User: Which surface of the thiol-disulfide isomerase-like thioredoxin does this nanobody cover?

Target: MPSFTSLKSLVLCSLAGASALLIAGCDRQSDKQAQPQASEGAQQAGPAQAPAKSDKLDRSHKGEAMPTVSLVDNTGESLDLSSFKGKPLLINLWATWCAPCIAEMPTLAKLIAREPELGVTVLPISQDTGQADKVVEILRRRELEQIQPWIDEQGDLGFQYGGNLPVTVLFDAQGKEVWRYTGGNDWTSPEALKLIAEAK

Starting nanobody: EVQLLESGGGEVQPGGSLRLSCAASGFTDDYALMSWYRQAPGKQREWVSEIRSDGDIGYAESVKGRFTISRDNAKNTLYLQMSSLRAEDTAVYYCAKWTSESDDTVKQHWGQGTLVTVKP

Co-folded model of the target and the binder:
């Protein structure tokens, strides 16, 4: 049984560090030490290295395989998501009832027009199960007809990616996830283009 | 803390009926969409029915005419009335709710599920 010597009077010497105390306290308060905290803060205030991961960008699923899903368009044509392997793929999950999804879609349409130069396929995918007519109608009404009306009829992608809309997922050419992004964005911004280039 | 709590599951004979309930609590915003999903053993989860905040209703083809979705706004409760039940309706049934979370995001919330077993 360990003994009772463990917490003795040394602690109660109240400032037992009397010997060390004498030196640290005095010199530290020299006004010459007026550290320009502002200059250090300015130098250290380069937060560009630490992206705002906590808000919208999530890299913790990097390397996960693209799910096996077939999409259907308003004409009944099928498209397997796996058919996009061989080239980077950006998918965007949206729905006709999702106001923030609609708000960002013009930037996705502009990104689609730049697919050849960016080397990425951009694929907005509706979560409007059984609602192909509503999907086509809102794309027409919002002048977004360059966006193909692909629908995730089973809702598998919405379930796979955490139940948020909009959500945007980047896959590399091997069909492996690079990152996922939750919420609206300007997909034409320099920051967005830098994120998309990560699939190379 | 937001919660969705399903109830009303159980064992039933073919041709029978059950009424599922989903009590919603802790939500501060109006919903955009409430829905029922189900997952049979060994199968992927599938959409069953939905009701939008504007009252639009949708059904999966496999349940159309047999299931009825409804909502009681005063009780914050979603219902699924199931009739003419078949063996293939055996599944865990989940309630889901889409709500606005911010100016640029909507989020889906899930219940824990309630088991429906249709015996031969």
């Amino acid at each position: 049984m360990p003994s009772f010597t463990s917490l003795k009077s040394l602690v109660l010497c109240s400032l037992a560090g009397a010997s060390a105390l004498l030196i640290a306290g005095c010199d530290r308060q020299s006004d010459k030490q007026a550290q320009p905290q502002a200059s250090e803060g300015a130098q250290q205030a380069g937060p560009a290295q630490a992206p705002a991961k906590s808000d919208k960008l999530d890299r913790s699923h990097k390397g996960e395989a693209m799910p096996t899903v077939s999409l259907v368009d308003n004409t009944g044509e099928s498209l397997d998501l796996s058919s996009f392997k061989g080239k980077p793929l950006l998918i965007n999950l949206w729905a006709t009832w999702c106001a923030p999804c609609i708000a960002e879609m013009p930037t996705l349409a502009k990104l689609i027009a730049r697919e050849p130069e960016l080397g990425v396929t951009v694929l907005p995918i509706s979560q409007d199960t059984g609602q192909a007519d509503k999907v086509v109608e809102i794309l027409r009404r919002r002048e977004l007809e360059q966006i193909q009306p692909w629908i995730d009829e089973q809702g598998d992608l919405g379930f796979q990616y955490g139940g948020n809309l909009p959500v945007t997922v980047l896959f590399d050419a091997q069909g492996k996830e690079v990152w996922r992004y939750t919420g609206g964005n300007d997909w034409t911004s320099p920051e967005a283009l830098k994120l998309i280039a990560e699939a190379k | 803390e937001v919660q969705l709590l399903e109830s009303g599951g159980g064992e039933v004979q073919p041709g029978g009926s059950l009424r599922l309930s989903c009590a919603a609590s802790g939500f501060t915003d109006d919903y955009a969409l409430m829905s029922w999903y189900r997952q049979a053993p060994g199968k992927q989860r599938e959409w069953v029915s939905e009701i939008r905040s504007d009252g639009d209703i949708g059904y999966a083809e496999s349940v159309k005419g047999r299931f009825t979705i409804s909502r009681d706004n005063a009780k914050n409760t979603l219902y699924l009335q199931m009739s003419s039940l078949r063996a293939e309706d055996t599944a865990v049934y989940y309630c889901a709710k889409w709500t606005s979370e911010s100016d640029d995001t909507v989020k889906q919330h899930w219940g824990q599920g309630t088991l429906v077993t249709v015996k031969p």

Model: Mostly loops. CDR1 and CDR2 gather around target Trp97, with CDR2 also reaching Lys134. CDR3 forms backbone hydrogen bonds with target Gly163, Leu165 and Gly184, while the framework covers target Thr129 and Phe159. Numbering is sequential along each chain, not an antibody scheme. All structures and outcomes here are computed predictions, not measurements.

User: What does Leu33Met do in CDR1?

Model: It is predicted to diminish binding. Both side chains rest against target Trp97, so the contacts don't explain the loss, though flexible methionine may cost more to hold still. The starting sequence remains the working design.

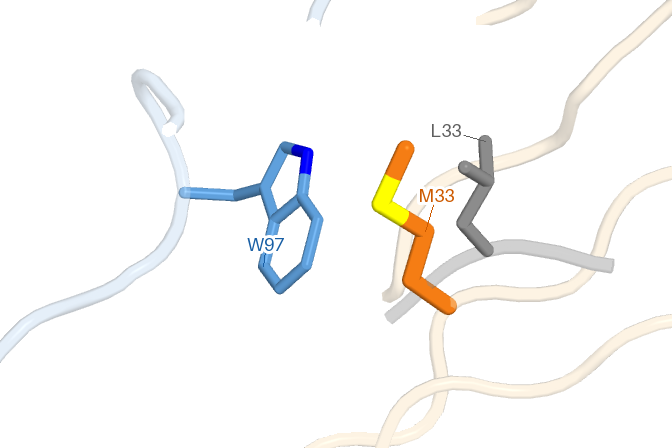
Leu33Met beside target Trp97, with the old side chain gray, the new one orange and target residues blue. Only one of the repeated predictions is pictured each time, with dashes for its possible hydrogen bonds; the discussion ignores those that don't recur across predictions.

User: And Arg52Gln in CDR2?

Model: The modelled interaction gets weaker. Arginine hydrogen-bonds to target Thr96 and leans on Trp97, although it sits near the similarly charged Lys134. Glutamine trades all this for a hydrogen bond to that lysine. Relieving the repulsion apparently doesn't repay the lost contacts.

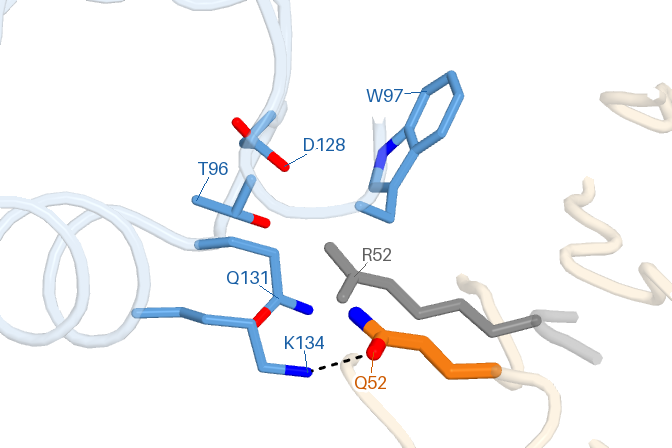
Arg52Gln with target Thr96, Trp97 and Lys134.

User: What about Gln108His in CDR3?

Model: Predicted binding diminishes sharply. Glutamine lies against target Gly163, and their backbones share a hydrogen bond. The variant cannot be placed reliably on the target, so what histidine does there is uncertain.

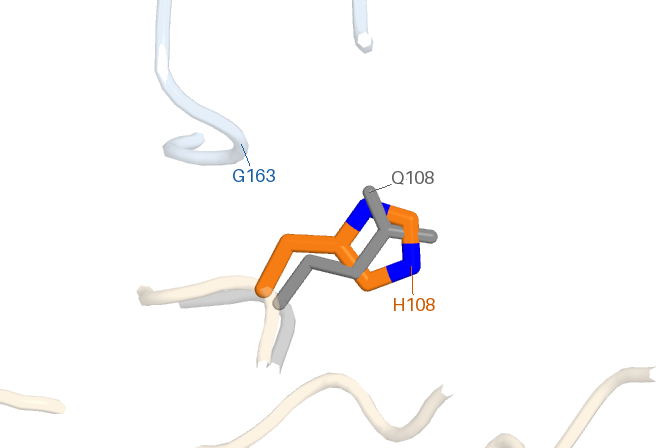
Gln108His near target Gly163, with the variant overlaid on the earlier pose.

User: How does Leu33Pro fare?

Model: It is predicted to boost binding, and joins the working design. Proline keeps the contact with target Trp97. Binder Arg52 moves from that tryptophan to target Gln131, and binder Asp104 gains contact with target Gly183. Proline's ring restricts the backbone, which may hold CDR1 in a suitable shape.

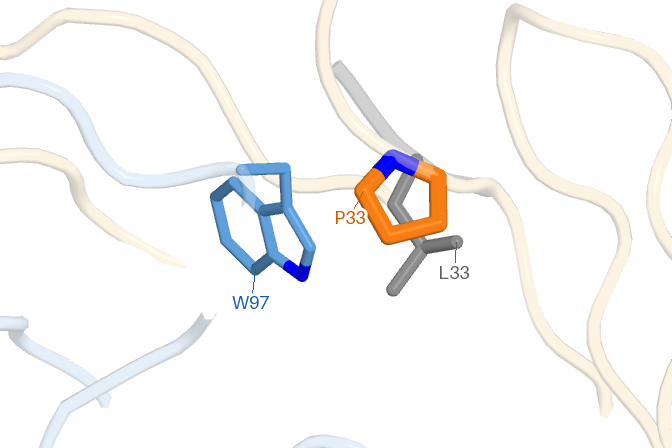
Leu33Pro beside target Trp97.

User: What happens with Thr105Val in CDR3?

Model: The modelled interaction is about as strong, so threonine stays. Replacing its hydroxyl with a methyl keeps contact with target Asn164 and adds Thr182 as the pose shifts, without evident benefit.

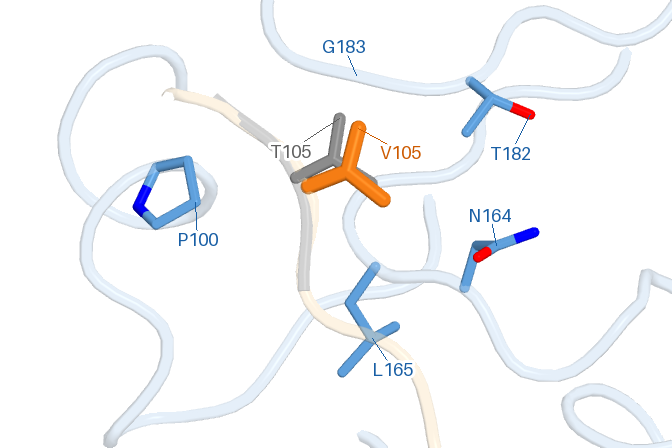
Thr105Val with target Asn164 and Thr182.

User: And Asp54Trp in CDR2?

Model: This mutation is predicted to diminish binding. In the working design, aspartate forms a salt bridge with target Lys134, whereas tryptophan only grazes target Trp97. The large ring seems to offer little in return for the lost charge pair.

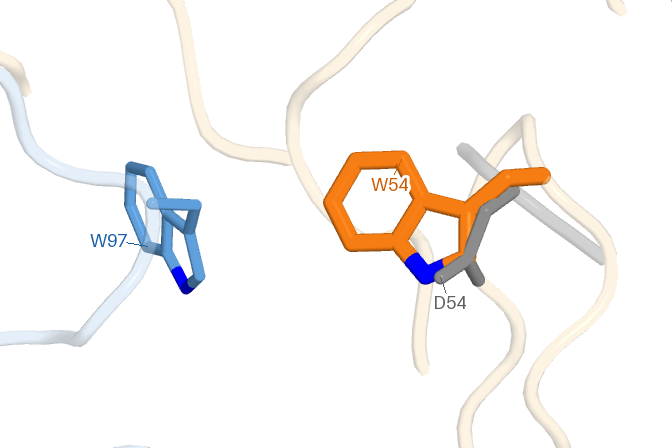
Asp54Trp near target Trp97, with the earlier binder overlaid on the new pose.

User: What does Arg52Tyr do?

Model: The modelled interaction gets stronger, and tyrosine is carried forward. Arginine's salt bridge to target Asp128 becomes a hydrogen bond, and its bond to target Thr96 goes. The ring keeps contact with target Gln131 and Lys134 and adds Trp97. Tyrosine probably suits this spot because it fills the space and bonds to the aspartate without putting positive charge beside the lysine.

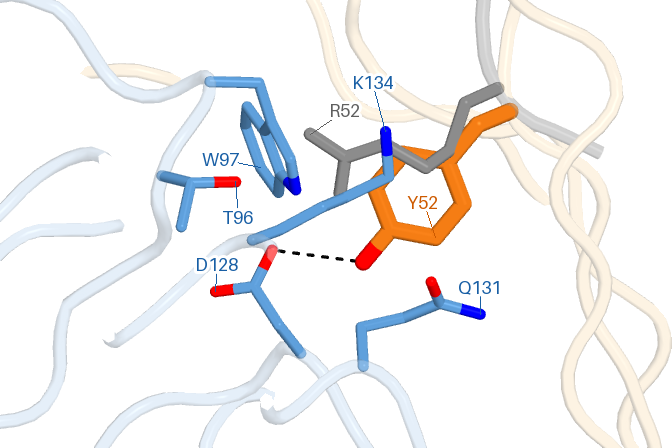
Arg52Tyr among target Trp97, Asp128, Gln131 and Lys134.

User: How about Gly58Ser, also in CDR2?

Model: It is predicted to boost binding, so the working design takes it too. Glycine only brushes target Gln131. Serine hydrogen-bonds to that residue and to the backbone of target Thr129, suggesting that a small hydroxyl side chain reaches polar partners that glycine leaves unused.

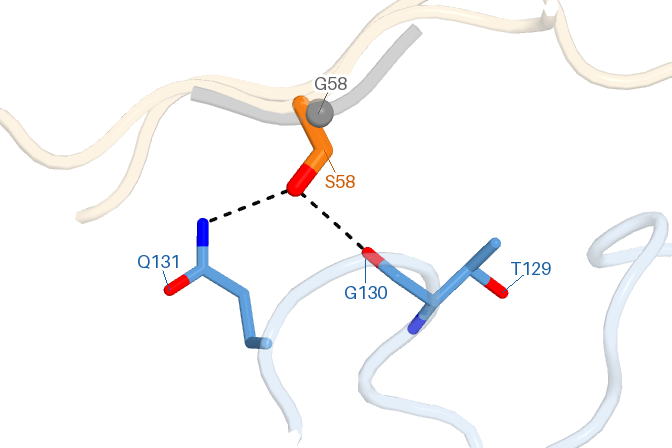
Gly58Ser with target Thr129, Gly130 and Gln131.

User: With that serine present, what does Tyr52Arg do?

Model: The modelled interaction weakens. Arginine makes a salt bridge with target Asp128 but lacks tyrosine's contact with Trp97. The pose shifts, and the backbone hydrogen bond linking binder Ile57 to target Gln131 disappears. The ring's fit appears to matter more than the charge pair.

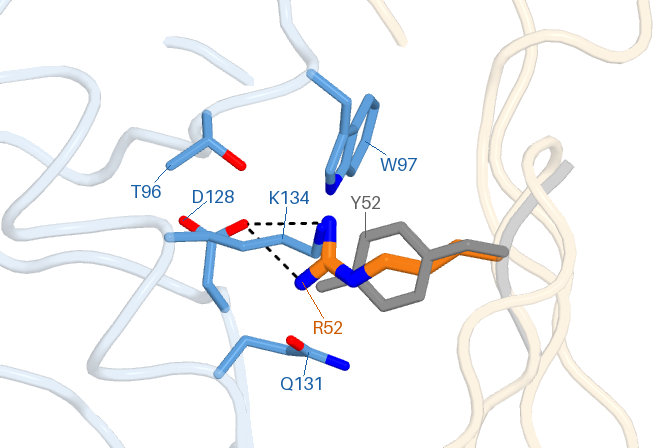
Tyr52Arg near target Trp97, Asp128 and Lys134, with the earlier binder overlaid on the new pose.

User: And Tyr52Gly?

Model: That is predicted to diminish binding greatly. Without a side chain, the position has no consistent hold on target Trp97, Asp128, Gln131 or Lys134. The pose shifts, and binder Ile57 and Ser58 lose their hydrogen bonds to target Gln131, so tyrosine may also keep its neighbours seated.

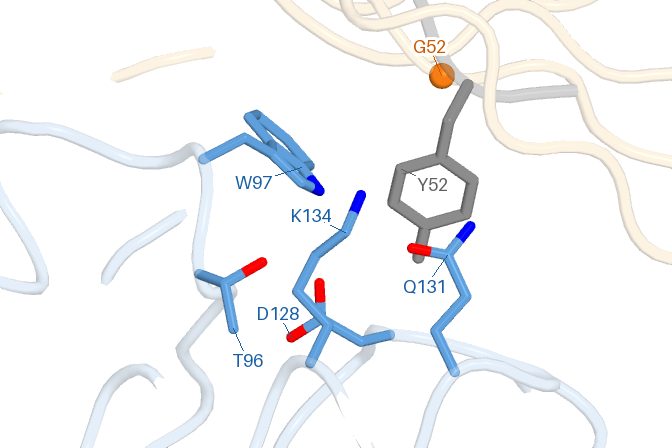
Tyr52Gly among target Trp97, Asp128, Gln131 and Lys134.

User: What comes of Pro33Val?

Model: The modelled interaction is weaker. Valine touches target Trp97 just as proline does, leaving no explanation in the contacts. With leucine and methionine also less favored, proline's backbone constraint is a plausible reason.

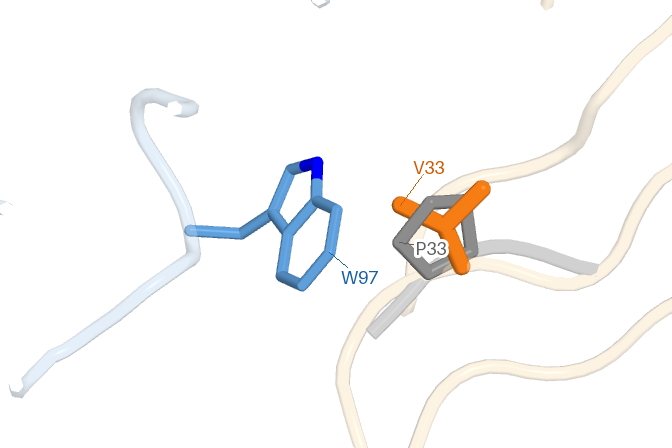
Pro33Val beside target Trp97.

User: How does Asp103Gly in CDR3 fare?

Model: Predicted binding hardly changes, and aspartate stays. The pose shifts, but either residue only skims target Pro100, which suggests that this side chain contributes little.

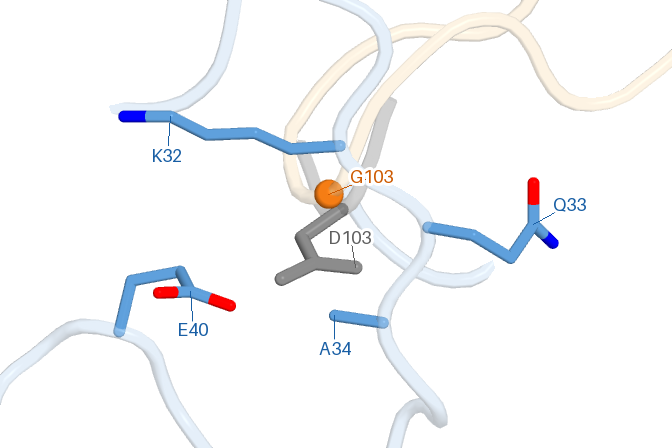
Asp103Gly with target Lys32, Gln33, Ala34 and Glu40, with the earlier binder overlaid on the new pose.

User: And Tyr31Val in CDR1?

Model: The modelled interaction holds level, so the working design keeps tyrosine. Both residues make only glancing contact with target Trp97, so removing the ring probably sacrifices little.

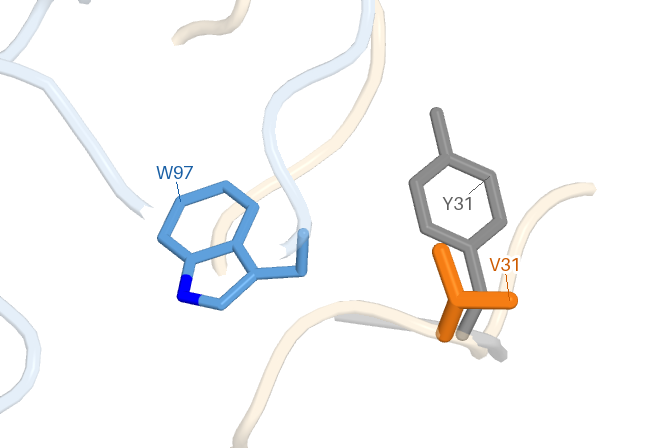
Tyr31Val near target Trp97.

User: What about Trp98Phe in CDR3?

Model: Binding is predicted to stay much the same, and tryptophan is retained. Phenylalanine still meets target Trp97, Gly163 and Leu165. It loses target Asn164, which binder Lys107 picks up. A smaller aromatic ring seems sufficient here.

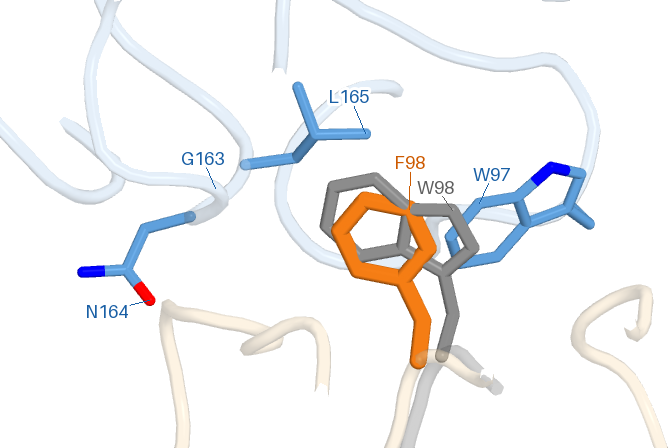
Trp98Phe with target Trp97, Gly163, Asn164 and Leu165.

User: What does Val106Ile do in the same loop?

Model: It makes no clear difference to predicted binding and is not adopted. Valine nestles against target Trp97, Pro100 and Leu165, while the longer isoleucine meets Cys98 and Pro100. Both keep the backbone hydrogen bond with target Leu165, so this looks like an even exchange of hydrophobic contacts.

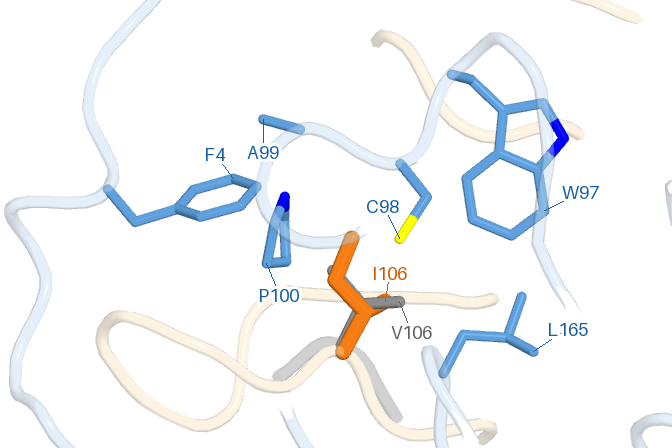
Val106Ile among target Trp97, Cys98, Pro100 and Leu165.

User: And Tyr52Asn?

Model: The modelled interaction gets much weaker. Asparagine loses target Trp97 and Asp128 and scarcely reaches Gln131 and Lys134. Binder Ile57 also loses its hydrogen bond to target Gln131. Though polar, asparagine is probably too short to stand in for tyrosine.

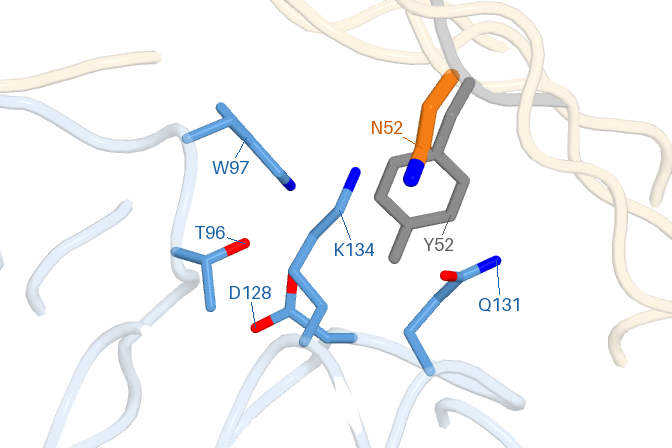
Tyr52Asn among target Trp97, Asp128, Gln131 and Lys134.

User: How does Asp56Trp in CDR2 fare?

Model: It is predicted to diminish binding severely. The salt bridge with target Lys134 gives way to contact with Gln131. Binder Ile57 loses its hydrogen bond, and framework Trp47 and Trp110 lose touch with target Gly155 and Phe159, respectively. Both the missing charge and the added bulk may be responsible.

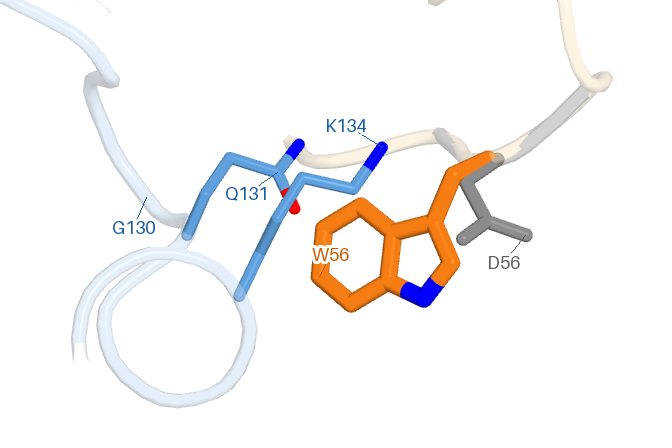
Asp56Trp near target Gly130, Gln131 and Lys134, with the earlier binder overlaid on the new pose.

User: Which design is best overall, and what does this target want from a binder?

Model: The best combines Leu33Pro, Arg52Tyr and Gly58Ser. Its modelled interaction is far stronger than the starting one, and its interface is predicted with confidence.

Final nanobody: EVQLLESGGGEVQPGGSLRLSCAASGFTDDYAPMSWYRQAPGKQREWVSEIYSDGDISYAESVKGRFTISRDNAKNTLYLQMSSLRAEDTAVYYCAKWTSESDDTVKQHWGQGTLVTVKP

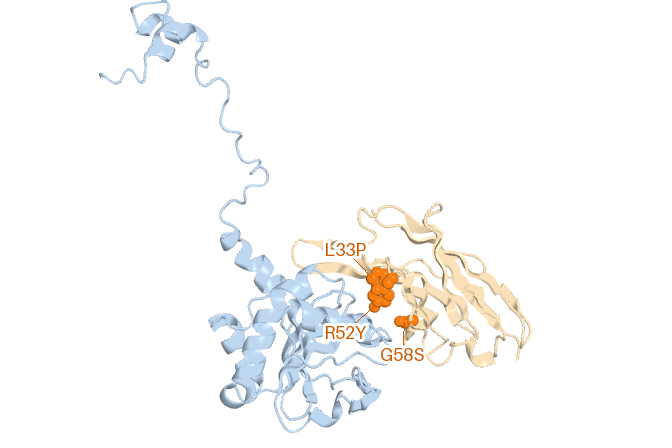
The final complex, with the target pale blue, the binder pale orange and the mutated side chains as orange spheres.

In CDR2, the predictions favor tyrosine at binder position 52, spanning target Trp97, Gln131 and Lys134 while bonding to Asp128. They also favor serine at 58 for hydrogen bonds to target Thr129 and Gln131, and aspartates at 54 and 56 facing target Lys134, though these are compared only with tryptophan. In CDR1, proline is preferred at 33, against target Trp97.

CDR3 accepts either tryptophan or phenylalanine at 98 and valine or isoleucine at 106, and does better in the predictions with glutamine at 108, beside target Gly163. Binder positions 31, 103 and 105 tolerate the mutations tried without gaining from them. The predictions argue against small or positively charged residues at 52, bulky replacements for the CDR2 aspartates, and histidine at 108.